# Walking Through a Minibinder Interface on a Flavobacterium DUF3887 Domain-Containing Protein

The target is a DUF3887 domain-containing protein from Flavobacterium, and the binder is a 76-residue minibinder. Every structure, contact and binding effect described here was computed, and none was measured in a laboratory.

Target sequence: MKTKFLFLSLFFTFFLSQAQSNDLYIKIMLEQANEMGKKFVERDYAGFLKYAHPATIKAMRGEKEALKKMNEQMMEIAKEGIIVTDVNFGTPSKIITVDSELQCTLPQILTMDLPEGKLTATTTVIAISKDNGKNWYFLDTANYNFQDMRMLLPNLSDQIVIPERTEPSFEPNTKTE

Starting binder sequence: EKLLKILERLLKRLERFLKRFDDADDDDDDDDDSDDDDDEDKYYSSGSNSQVRSIIYALQELKQQLLDLLEDREDK

A model of the two together, with the target as the first chain:
């Protein structure tokens, strides 16, 4: 066995290890995001809030108040005949490391049934891990600008780019008799 | 015809709902009961949390799409 062949093998193994670590971060993030979305569709808002970023829970004066507010808001939405039927996630942005915190953006695709038709919209959540990708928390950025996000998350990297809004898709319920 | 009627009804429902939802989002009245001066961060908690914000965003964008569509139809 020649030393050069051994070096190539070690270098290739190191490269694969680096790729595997990033893929593992994304895999765990997406598993937890999908679980969060499933809890939301199932109307298990207590289970959903376990994935909410602690800063949002603190801003809402604790988990009990956050759950109460969310139940009230979702009741009003349901009274309008709006039902979220799916929450899906796209490809996350590059993961940025700031002071041992992993940060990225993650596209969130909501599908809703309205009495008049089906609405599909893509928004952005910020995904954060404080324990090296083991547990992830999410924060919805809809209708916030970056300055608002920095007030809530002072440690948010300025490399985080919240994409411009996209137009939702609406399919009217034009039933043929 | 029927589609236009459906979209006009939807627009009116969205306008009423979003206005009602905005009014419920105004929580500044809590400061009147407290002299403690600990409420500087209140403004960050006044809005919806999590996916509710995305739902409201999607509805606001749908409302705007309907306004644009229906206003083009009303040129006289």
């Amino acid at each position: 066995m020649k030393t050069k062949f051994l070096f190539l093998s070690l270098f290739f193994t190191f490269f694969l290890s680096q790729a595997q670590s990033n893929d593992l971060y994304i895999k765990i993030m997406l598993e937890q995001a999908n679980e969060m979305g499933k809890k939301f569709v199932e109307r298990d808002y207590a289970g959903f809030l376990k994935y909410a970023h602690p800063a949002t829970i603190k801003a809402m004066r604790g988990e009990k108040e956050a759950l109460k507010k969310m139940n009230e808001q979702m009741m009003e939405i349901a009274k309008e005949g709006i039902i979220v039927t799916d929450v899906n996630f796209g490809t996350p942005s590059k993961i940025i490391t700031v002071d041992s915190e992993l940060q990225c953006t993650l596209p969130q695709i909501l599908t809703m049934d309205l009495p008049e038709g089906k609405l599909t919209a893509t928004t952005t959540v910020i995904a954060i891990s404080k324990d090296n990708g083991k547990n992830w928390y999410f924060l919805d950025t809809a209708n916030y600008n970056f300055q608002d996000m920095r007030m809530l998350l002072p440690n948010l990297s300025d490399q985080i780019v919240i994409p411009e809004r996209t137009e939702p898709s609406f399919e009217p319920n034009t039933k043929t008799e | 015809e029927k589609l236009l009627k459906i979209l006009e009804r939807l627009l009116k429902r969205l306008e009423r709902f979003l206005k009602r939802f905005d009014d419920a989002d105004d929580d500044d009245d809590d400061d009147d009961d407290s002299d403690d001066d600990d409420d500087e961060d209140k403004y960050y908690s006044s809005g919806s949390n999590s996916q509710v914000r995305s739902i409201i965003y999607a509805l606001q964008e749908l409302k705007q799409q309907l306004l644009d569509l229906l206003e083009d139809r009303e040129d006289k």

## Helix 1 and the outer turns of helix 3

The first trial combined L10I + F17Y on the binder's helix 1 with A58K on its helix 3. The predicted effect of L10I + F17Y + A58K on binding was strongly detrimental, so the starting design remained the current lead. L10 had rested against the target's E116 and F170, F17 against its E76, I77 and E80, and A58 had lightly met M112, L119, A121 and P168. The model could not settle any of the three new side chains. One plausible reason is that a long, charged lysine suits the mostly nonpolar surroundings of position 58 poorly, but the three mutations were not separated.

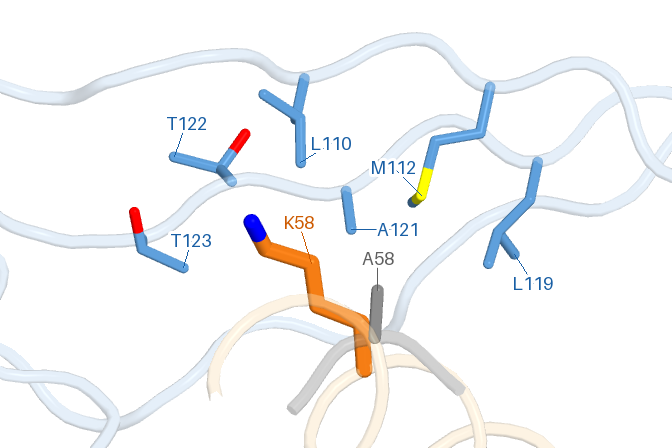
Close-up of A58K near the target's L110, M112, L119 and A121, with the old side chain in gray, the new one in orange and the target's residues in blue. Here and below, any dashes link polar atoms that lie close in one sampled model; the text goes by what most predictions agree on, which may be fewer bonds.

The second trial paired F17M on helix 1 with Q60M on helix 3. Honestly, the F17M + Q60M mutant looked like a step backward in the predictions, and it was not kept. M17 touched the target's E80 and I82 but no longer E76 or I77. Q60 had hydrogen-bonded to the target's N143, and M60 made no lasting contact. Hydrogen bonds from the binder's R53 and S54 also disappeared, while R16 gained a salt bridge with the target's E80. The contacts do not show which change mattered most.

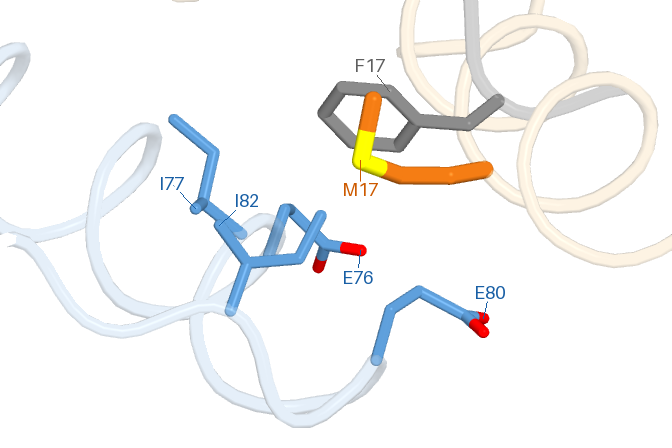
Close-up of F17M beside the target's E76, I77, E80 and I82.

The third trial joined K2L + F17V on helix 1 to L59M on helix 3. The K2L + F17V + L59M variant was scored against the current lead, and its predicted binding was judged about equivalent, so the lead did not change. V17 kept F17's contacts with the target's I77 and E80, losing only E76. M59 replaced L59's contact with I82 by light touches to I77, I82 and L119, and L2 only grazed T174. Valine is smaller than phenylalanine but still nonpolar, which may be why so much of the contact survived.

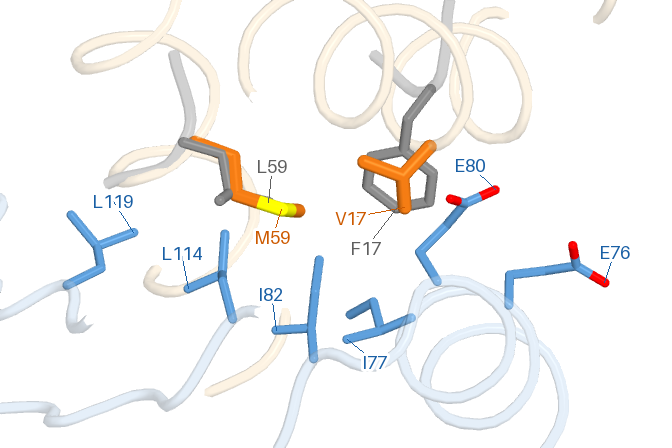
Close-up of F17V and L59M with the target's E76, I77, E80, I82, L114 and L119.

## The strand-facing side of helix 3

The fourth trial changed two helix 3 residues, S54A + E61R. In this binder, S54A + E61R was predicted to boost binding, and the pair became the current lead. S54 had hydrogen-bonded to the target's Q108, T123 and D140, whereas A54 made only light contacts there. E61 had formed a salt bridge with the target's R165. R61 instead sat near that like-charged arginine, paired with E167 and hydrogen-bonded to the backbone of T166. The new charge pairing may have helped, but alanine's lost hydrogen bonds point the other way, and the trial cannot divide the credit.

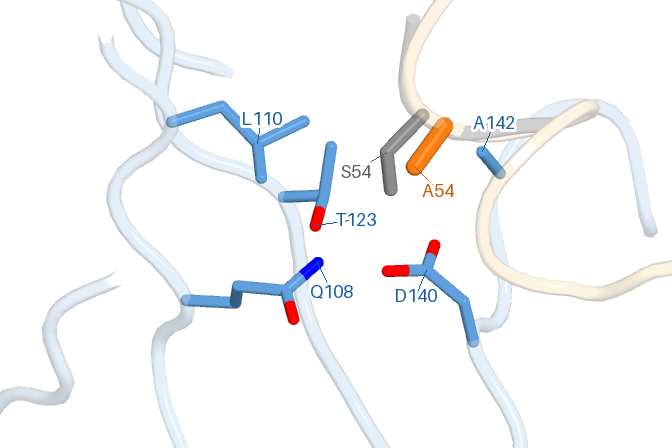
Close-up of S54A near the target's Q108, L110, T123, D140 and A142.

The fifth trial tested Q51L + R53G, both at the start of helix 3. Put simply, Q51L + R53G was predicted to make this binder stick to the target about as before, and the current lead stayed. L51 kept Q51's contacts with the target's F40 and F48 and added V87 and L110, though Q51's hydrogen bond to Q108 was gone. R53 had reached Y144 and the backbone of D140 and A142, while G53 offered only a backbone hydrogen bond to N143. Leucine's nonpolar contacts may have offset some of these losses.

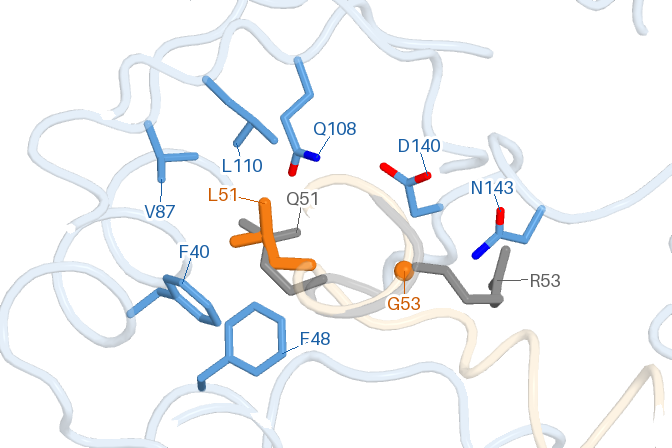
Close-up of Q51L and R53G near the target's F40, F48, V87, Q108, L110, D140 and N143.

The sixth trial combined S46K on helix 2 with I55A + Y57G on helix 3. The predicted effect of S46K + I55A + Y57G on binding was severely detrimental, and it was dropped. I55 had lain among the target's F40, M74, I77, V84 and M112, but A55 only brushed L110 and M112. Y57 had covered T123, A142 and N143, and G57 kept a faint touch on N143. K46 gained contact with Y144, including a backbone hydrogen bond. The likeliest explanation is the loss of two large side chains, though the trial does not isolate either.

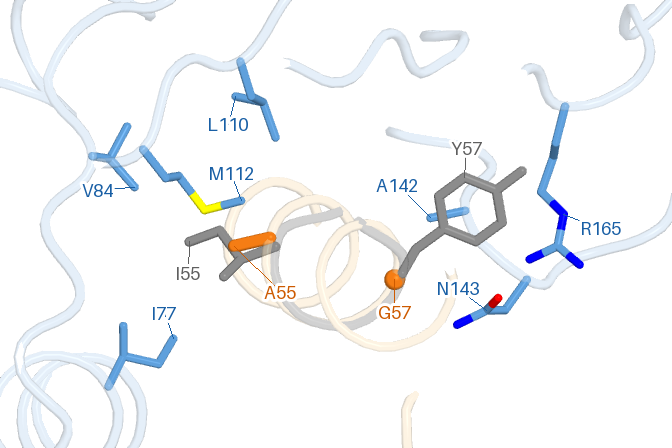
Close-up of I55A and Y57G with the target's I77, V84, L110, M112, A142, N143 and R165.

The seventh trial placed I6V + F17K on helix 1 and Q51E on helix 3. Honestly, the I6V + F17K + Q51E mutant looked like a large step backward in the predictions, and the current lead stood. I6 had touched the target's E116, F17 its I77 and E80, and Q51 its F40, F48 and Q108. None of the replacements settled into a clear position. Placing charges where F17 and Q51 had met nonpolar target residues may have been costly, but the contacts cannot apportion the damage.

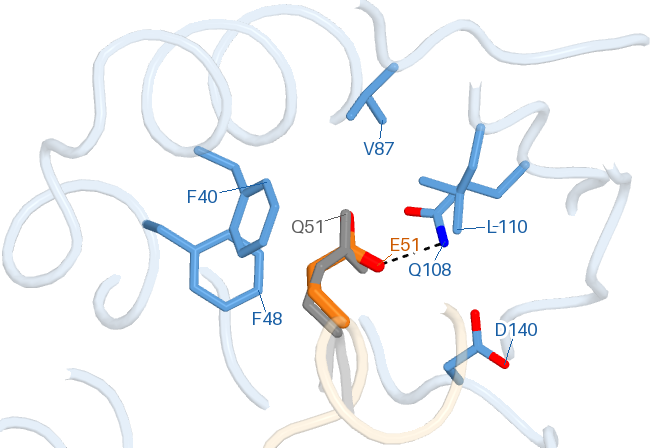
Close-up of Q51E near the target's F40, F48, V87, Q108, L110 and D140.

## Position 7, the loop, and the start of helix 3

The eighth trial brought together L7Y on helix 1, D36M in a loop and R53G on helix 3. The L7Y + D36M + R53G variant was scored against the current lead, and its predicted binding was judged better, so it took over as the lead. Y7 kept L7's contact with the target's F170 and added P172. Position 36 had no lasting contact before or after. G53 gave up R53's hydrogen bonds to the backbone of D140 and A142, leaving a light touch on N143. Tyrosine's larger aromatic side chain may account for the added contact at P172, but the gain belongs to the trio.

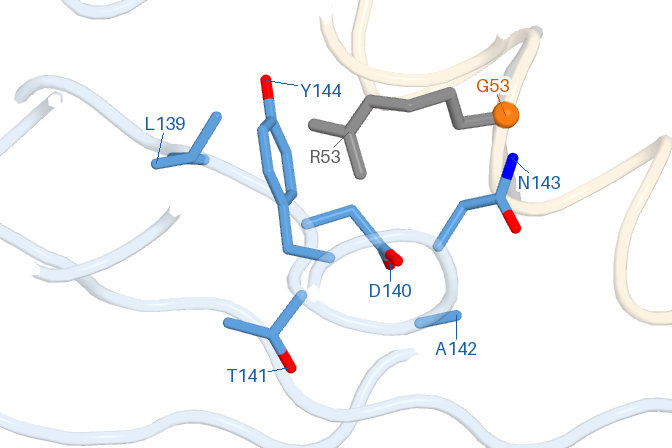
Close-up of R53G near the target's L139, D140, A142, N143 and Y144.

The ninth trial changed S48L in the loop before helix 3 and S50I + V52T within that helix. In this binder, S48L + S50I + V52T was predicted to reduce binding, and it was not kept. S48 had hydrogen-bonded to the target's Q73, while L48 leaned on Y144 instead. S50 lost its hydrogen bond to the backbone of D140, and I50 met F48. T52 gained a hydrogen bond to Q73 but lost M74. Replacing two polar serines with nonpolar residues may have cost more than the new contacts returned.

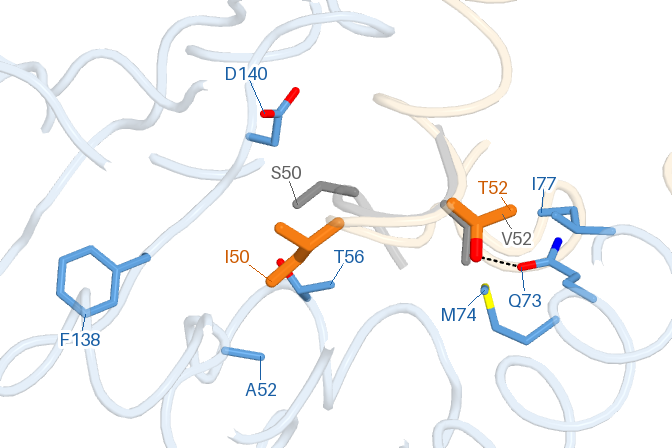
Close-up of S50I and V52T near the target's Q73, M74, I77, F138 and D140.

## Helix 2 and the edge of helix 1

The tenth trial paired I6S on helix 1 with S45W on helix 2. Put simply, I6S + S45W was predicted to make this binder stick to the target about as before, and the current lead was unchanged. S6 kept only a light touch on the target's E116, which I6 had met more fully. S45 had made no lasting contact, whereas W45 reached the target's Y144 and D148. The large aromatic side chain may have balanced the loss at position 6.

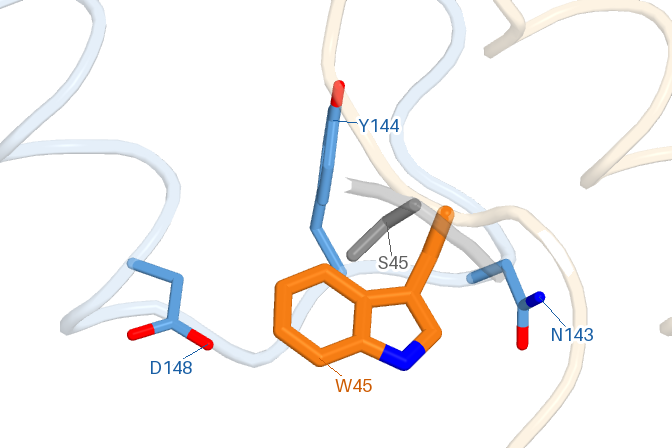
Close-up of S45W with the target's N143, Y144 and D148.

The eleventh trial combined A24I near the end of helix 1, D32M in the loop and S46K on helix 2. The predicted effect of A24I + D32M + S46K on binding was roughly neutral, so the lead remained in place. I24 newly met the target's E76, while positions 32 and 46 stayed without lasting contacts. A nonpolar side chain against a charged glutamate may add little.

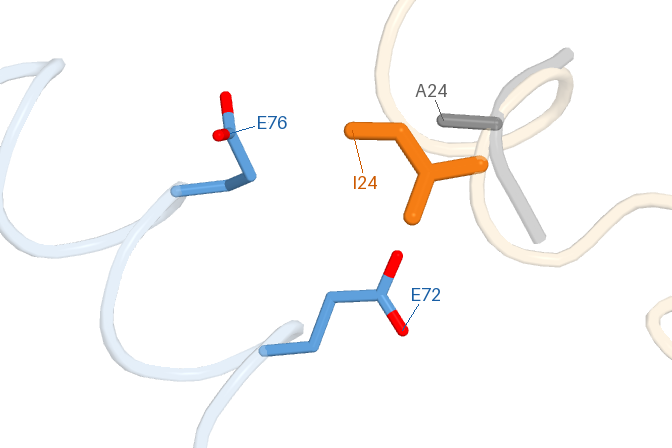
Close-up of A24I near the target's E72 and E76.

The twelfth trial tested R9N on helix 1 with S45A on helix 2. Honestly, the R9N + S45A mutant looked like a wash in the predictions, and it was not carried forward. R9 had only grazed the target's E116, and N9 lost even that. Position 45 made no lasting contact before or after. The binder's R20 also lost its salt bridge with E76. Both mutated sites had contributed little contact to begin with, which fits the small effect.

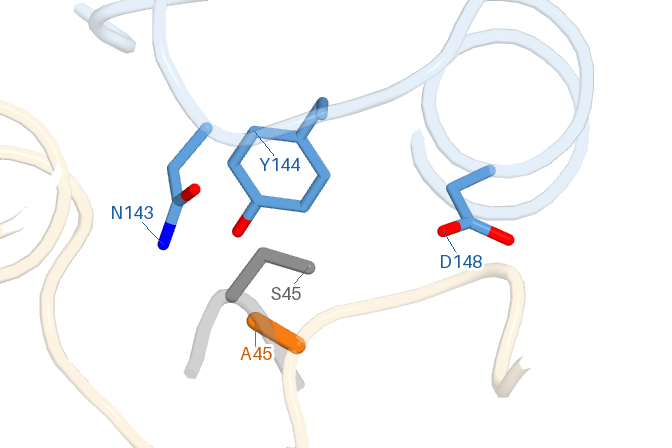
Close-up of S45A with the target's N143, Y144 and D148.

## The aromatic and polar contacts of helices 1 and 3

The thirteenth trial joined F21I on helix 1 to Y57E on helix 3. The F21I + Y57E variant was scored against the current lead, and its predicted binding was judged worse, so the lead held. F21 had covered the target's Q73 and I77, but I21 shifted to E76. E57 kept Y57's contacts with A142 and R165 and added a salt bridge with R165. That favorable charge pairing evidently did not compensate, perhaps because two aromatic side chains were lost together.

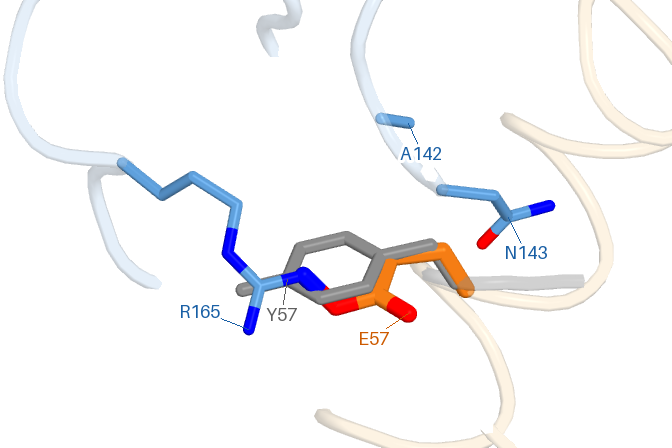
Close-up of Y57E near the target's A142, N143 and R165.

The fourteenth trial paired S45Q on helix 2 with L62M on helix 3. In this binder, S45Q + L62M was not predicted to alter binding appreciably, and the current lead stayed. M62 kept L62's contacts with the target's L119 and F170, while Q45, like S45, made no lasting contact. Leucine and methionine are both nonpolar and similar in size, which fits the result.

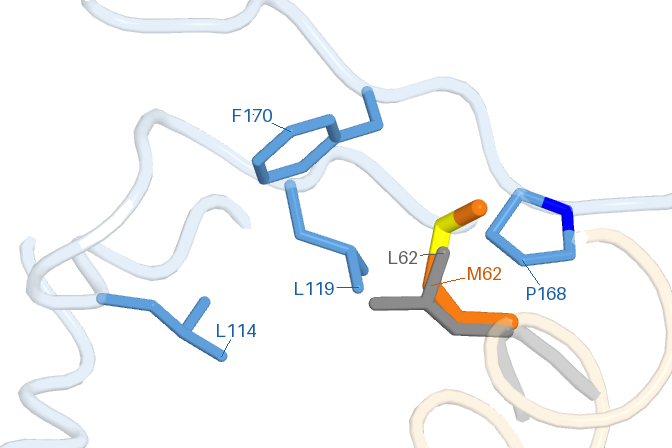
Close-up of L62M near the target's L114, L119, P168 and F170.

The fifteenth trial combined I6Q on helix 1 with Y57L + Q65I on helix 3. Put simply, I6Q + Y57L + Q65I was predicted to make this binder stick to the target less tightly, and it was set aside. Q6 left E116 for light touches on the target's P172 and N173. L57 still met A142 and R165. I65 remained against E167 and P168 but lost Q65's hydrogen bonds to E167 and to the backbone of P168. Those lost bonds may have contributed, though the trio leaves the cause open.

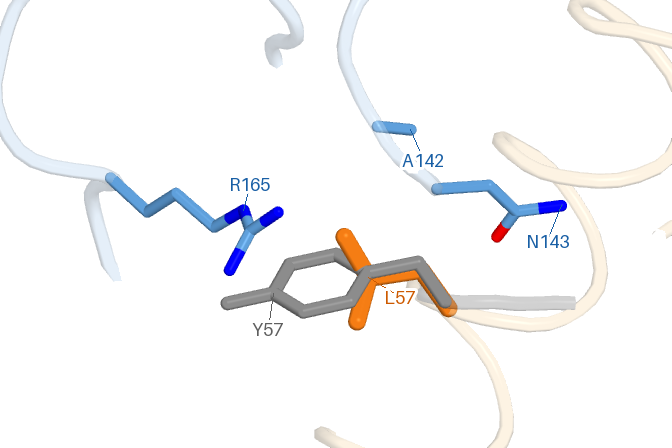
Close-up of Y57L with the target's A142, N143 and R165.

## Both helices against the nonpolar core

The sixteenth trial tested L10F on helix 1 with K42N on helix 2. The predicted effect of L10F + K42N on binding was about neutral, and the lead did not change. F10 kept L10's contacts with the target's E116 and F170 and added L114. Nearby, the binder's L3, I6 and Y7 lost contacts with P172, E116 and F170 respectively. Position 42 made no lasting contact either way. The larger side chain's gain may have been offset by those losses.

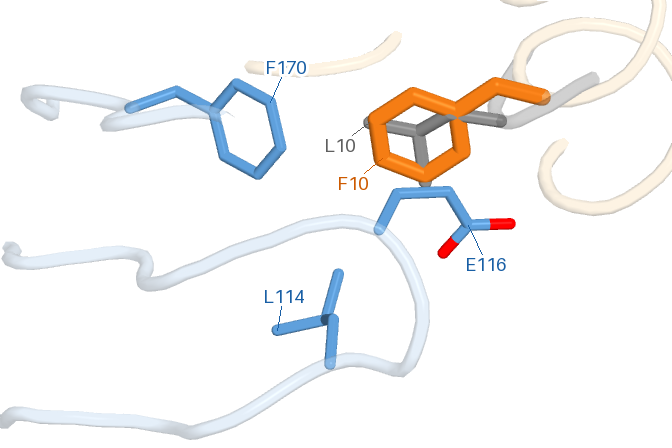
Close-up of L10F near the target's L114, E116 and F170.

The seventeenth trial combined F17Y on helix 1, Y44G on helix 2 and I55F on helix 3. Honestly, the F17Y + Y44G + I55F mutant looked like a step backward in the predictions, and it was not kept. Y17 held I77 and E80 and added E76. F55 kept the target's F40, V84 and M112 and gained L110, but lost M74. Position 44 had no lasting contact before or after. Phenylalanine's extra bulk may fit less well at position 55, but the contacts alone do not explain the result.

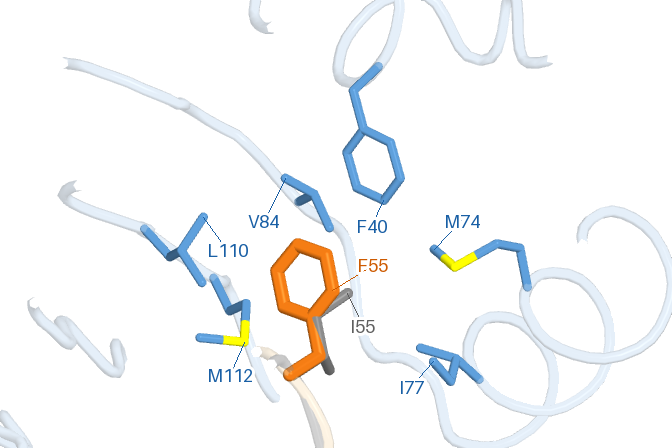
Close-up of I55F with the target's F40, M74, I77, V84, L110 and M112.

The eighteenth trial changed R20M on helix 1 and V52I + R61K on helix 3. The R20M + V52I + R61K variant was scored against the current lead, and its predicted binding was judged worse, so the lead stayed. R20 had formed salt bridges with the target's E76 and E80, while M20 only grazed E76. I52 kept V52's contacts with Q73 and M74 and added M70. K61 still met P168 but lost R61's salt bridge with E167. The missing charge pairs are a reasonable suspect, though not an isolated one.

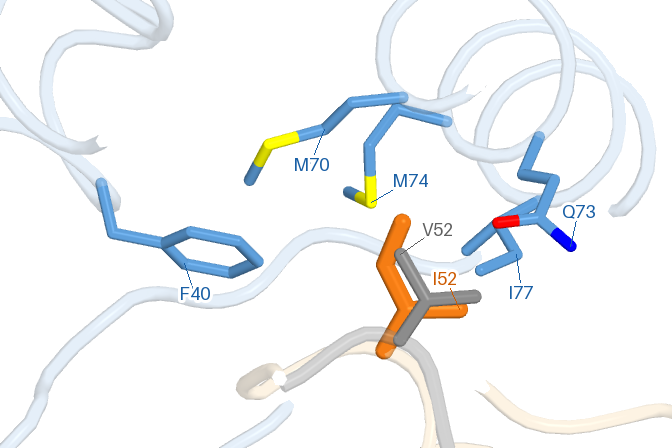
Close-up of V52I near the target's F40, M70, Q73, M74 and I77.

The overall best design was therefore the one from the eighth trial, carrying L7Y + D36M + R53G + S54A + E61R. It was predicted to bind far better than the starting design.

Final binder sequence: EKLLKIYERLLKRLERFLKRFDDADDDDDDDDDSDMDDDEDKYYSSGSNSQVGAIIYALQRLKQQLLDLLEDREDK

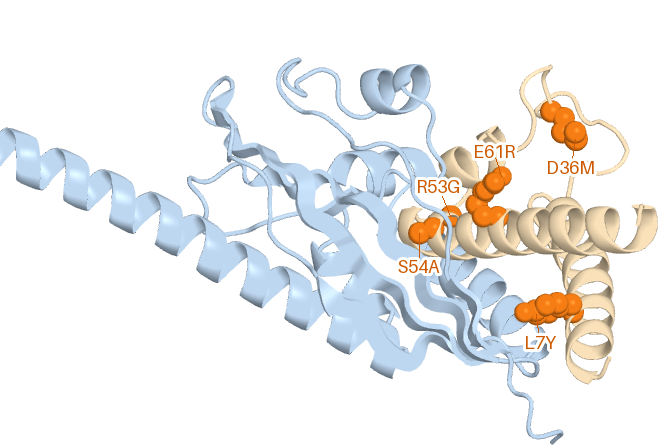
The whole final complex, with the target in pale blue, the binder in pale orange and the side chains that differ from the start as orange spheres.

## What this target wants from a binder

The predictions favor two helices that set nonpolar side chains against the target's greasy patches and polar ones around the rim. On helix 3, I55 faces F40, M74, V84 and M112. Both alanine and phenylalanine there appeared in losing combinations, so a mid-sized nonpolar residue is the safest choice. Y57, beside A142 and R165, is best left aromatic, since glycine, glutamate and leucine all came with losses. Position 51 tolerated leucine, but glutamate appeared in a large loss. Position 62 accepted leucine or methionine.

On helix 1, the predictions favor tyrosine at position 7, near F170 and P172, and leucine or phenylalanine at position 10. Position 17 tolerated valine, while lysine there came with a large loss. F21 is worth keeping for its contacts with Q73 and I77.

Charge should match its partner: R20 faces E76 and E80, and R61 faces E167. Polar S48, S50 and Q65 also seem worth preserving. Small residues at 53 and 54 belong to the best design, though their own contributions are unproven. Avoid placing charge against nonpolar target residues or trimming large side chains that fill them. Sites with little contact, such as 9, 42 and 45, offered little predicted gain. Because every trial changed several residues, these are leads for single-mutation tests, not settled rules.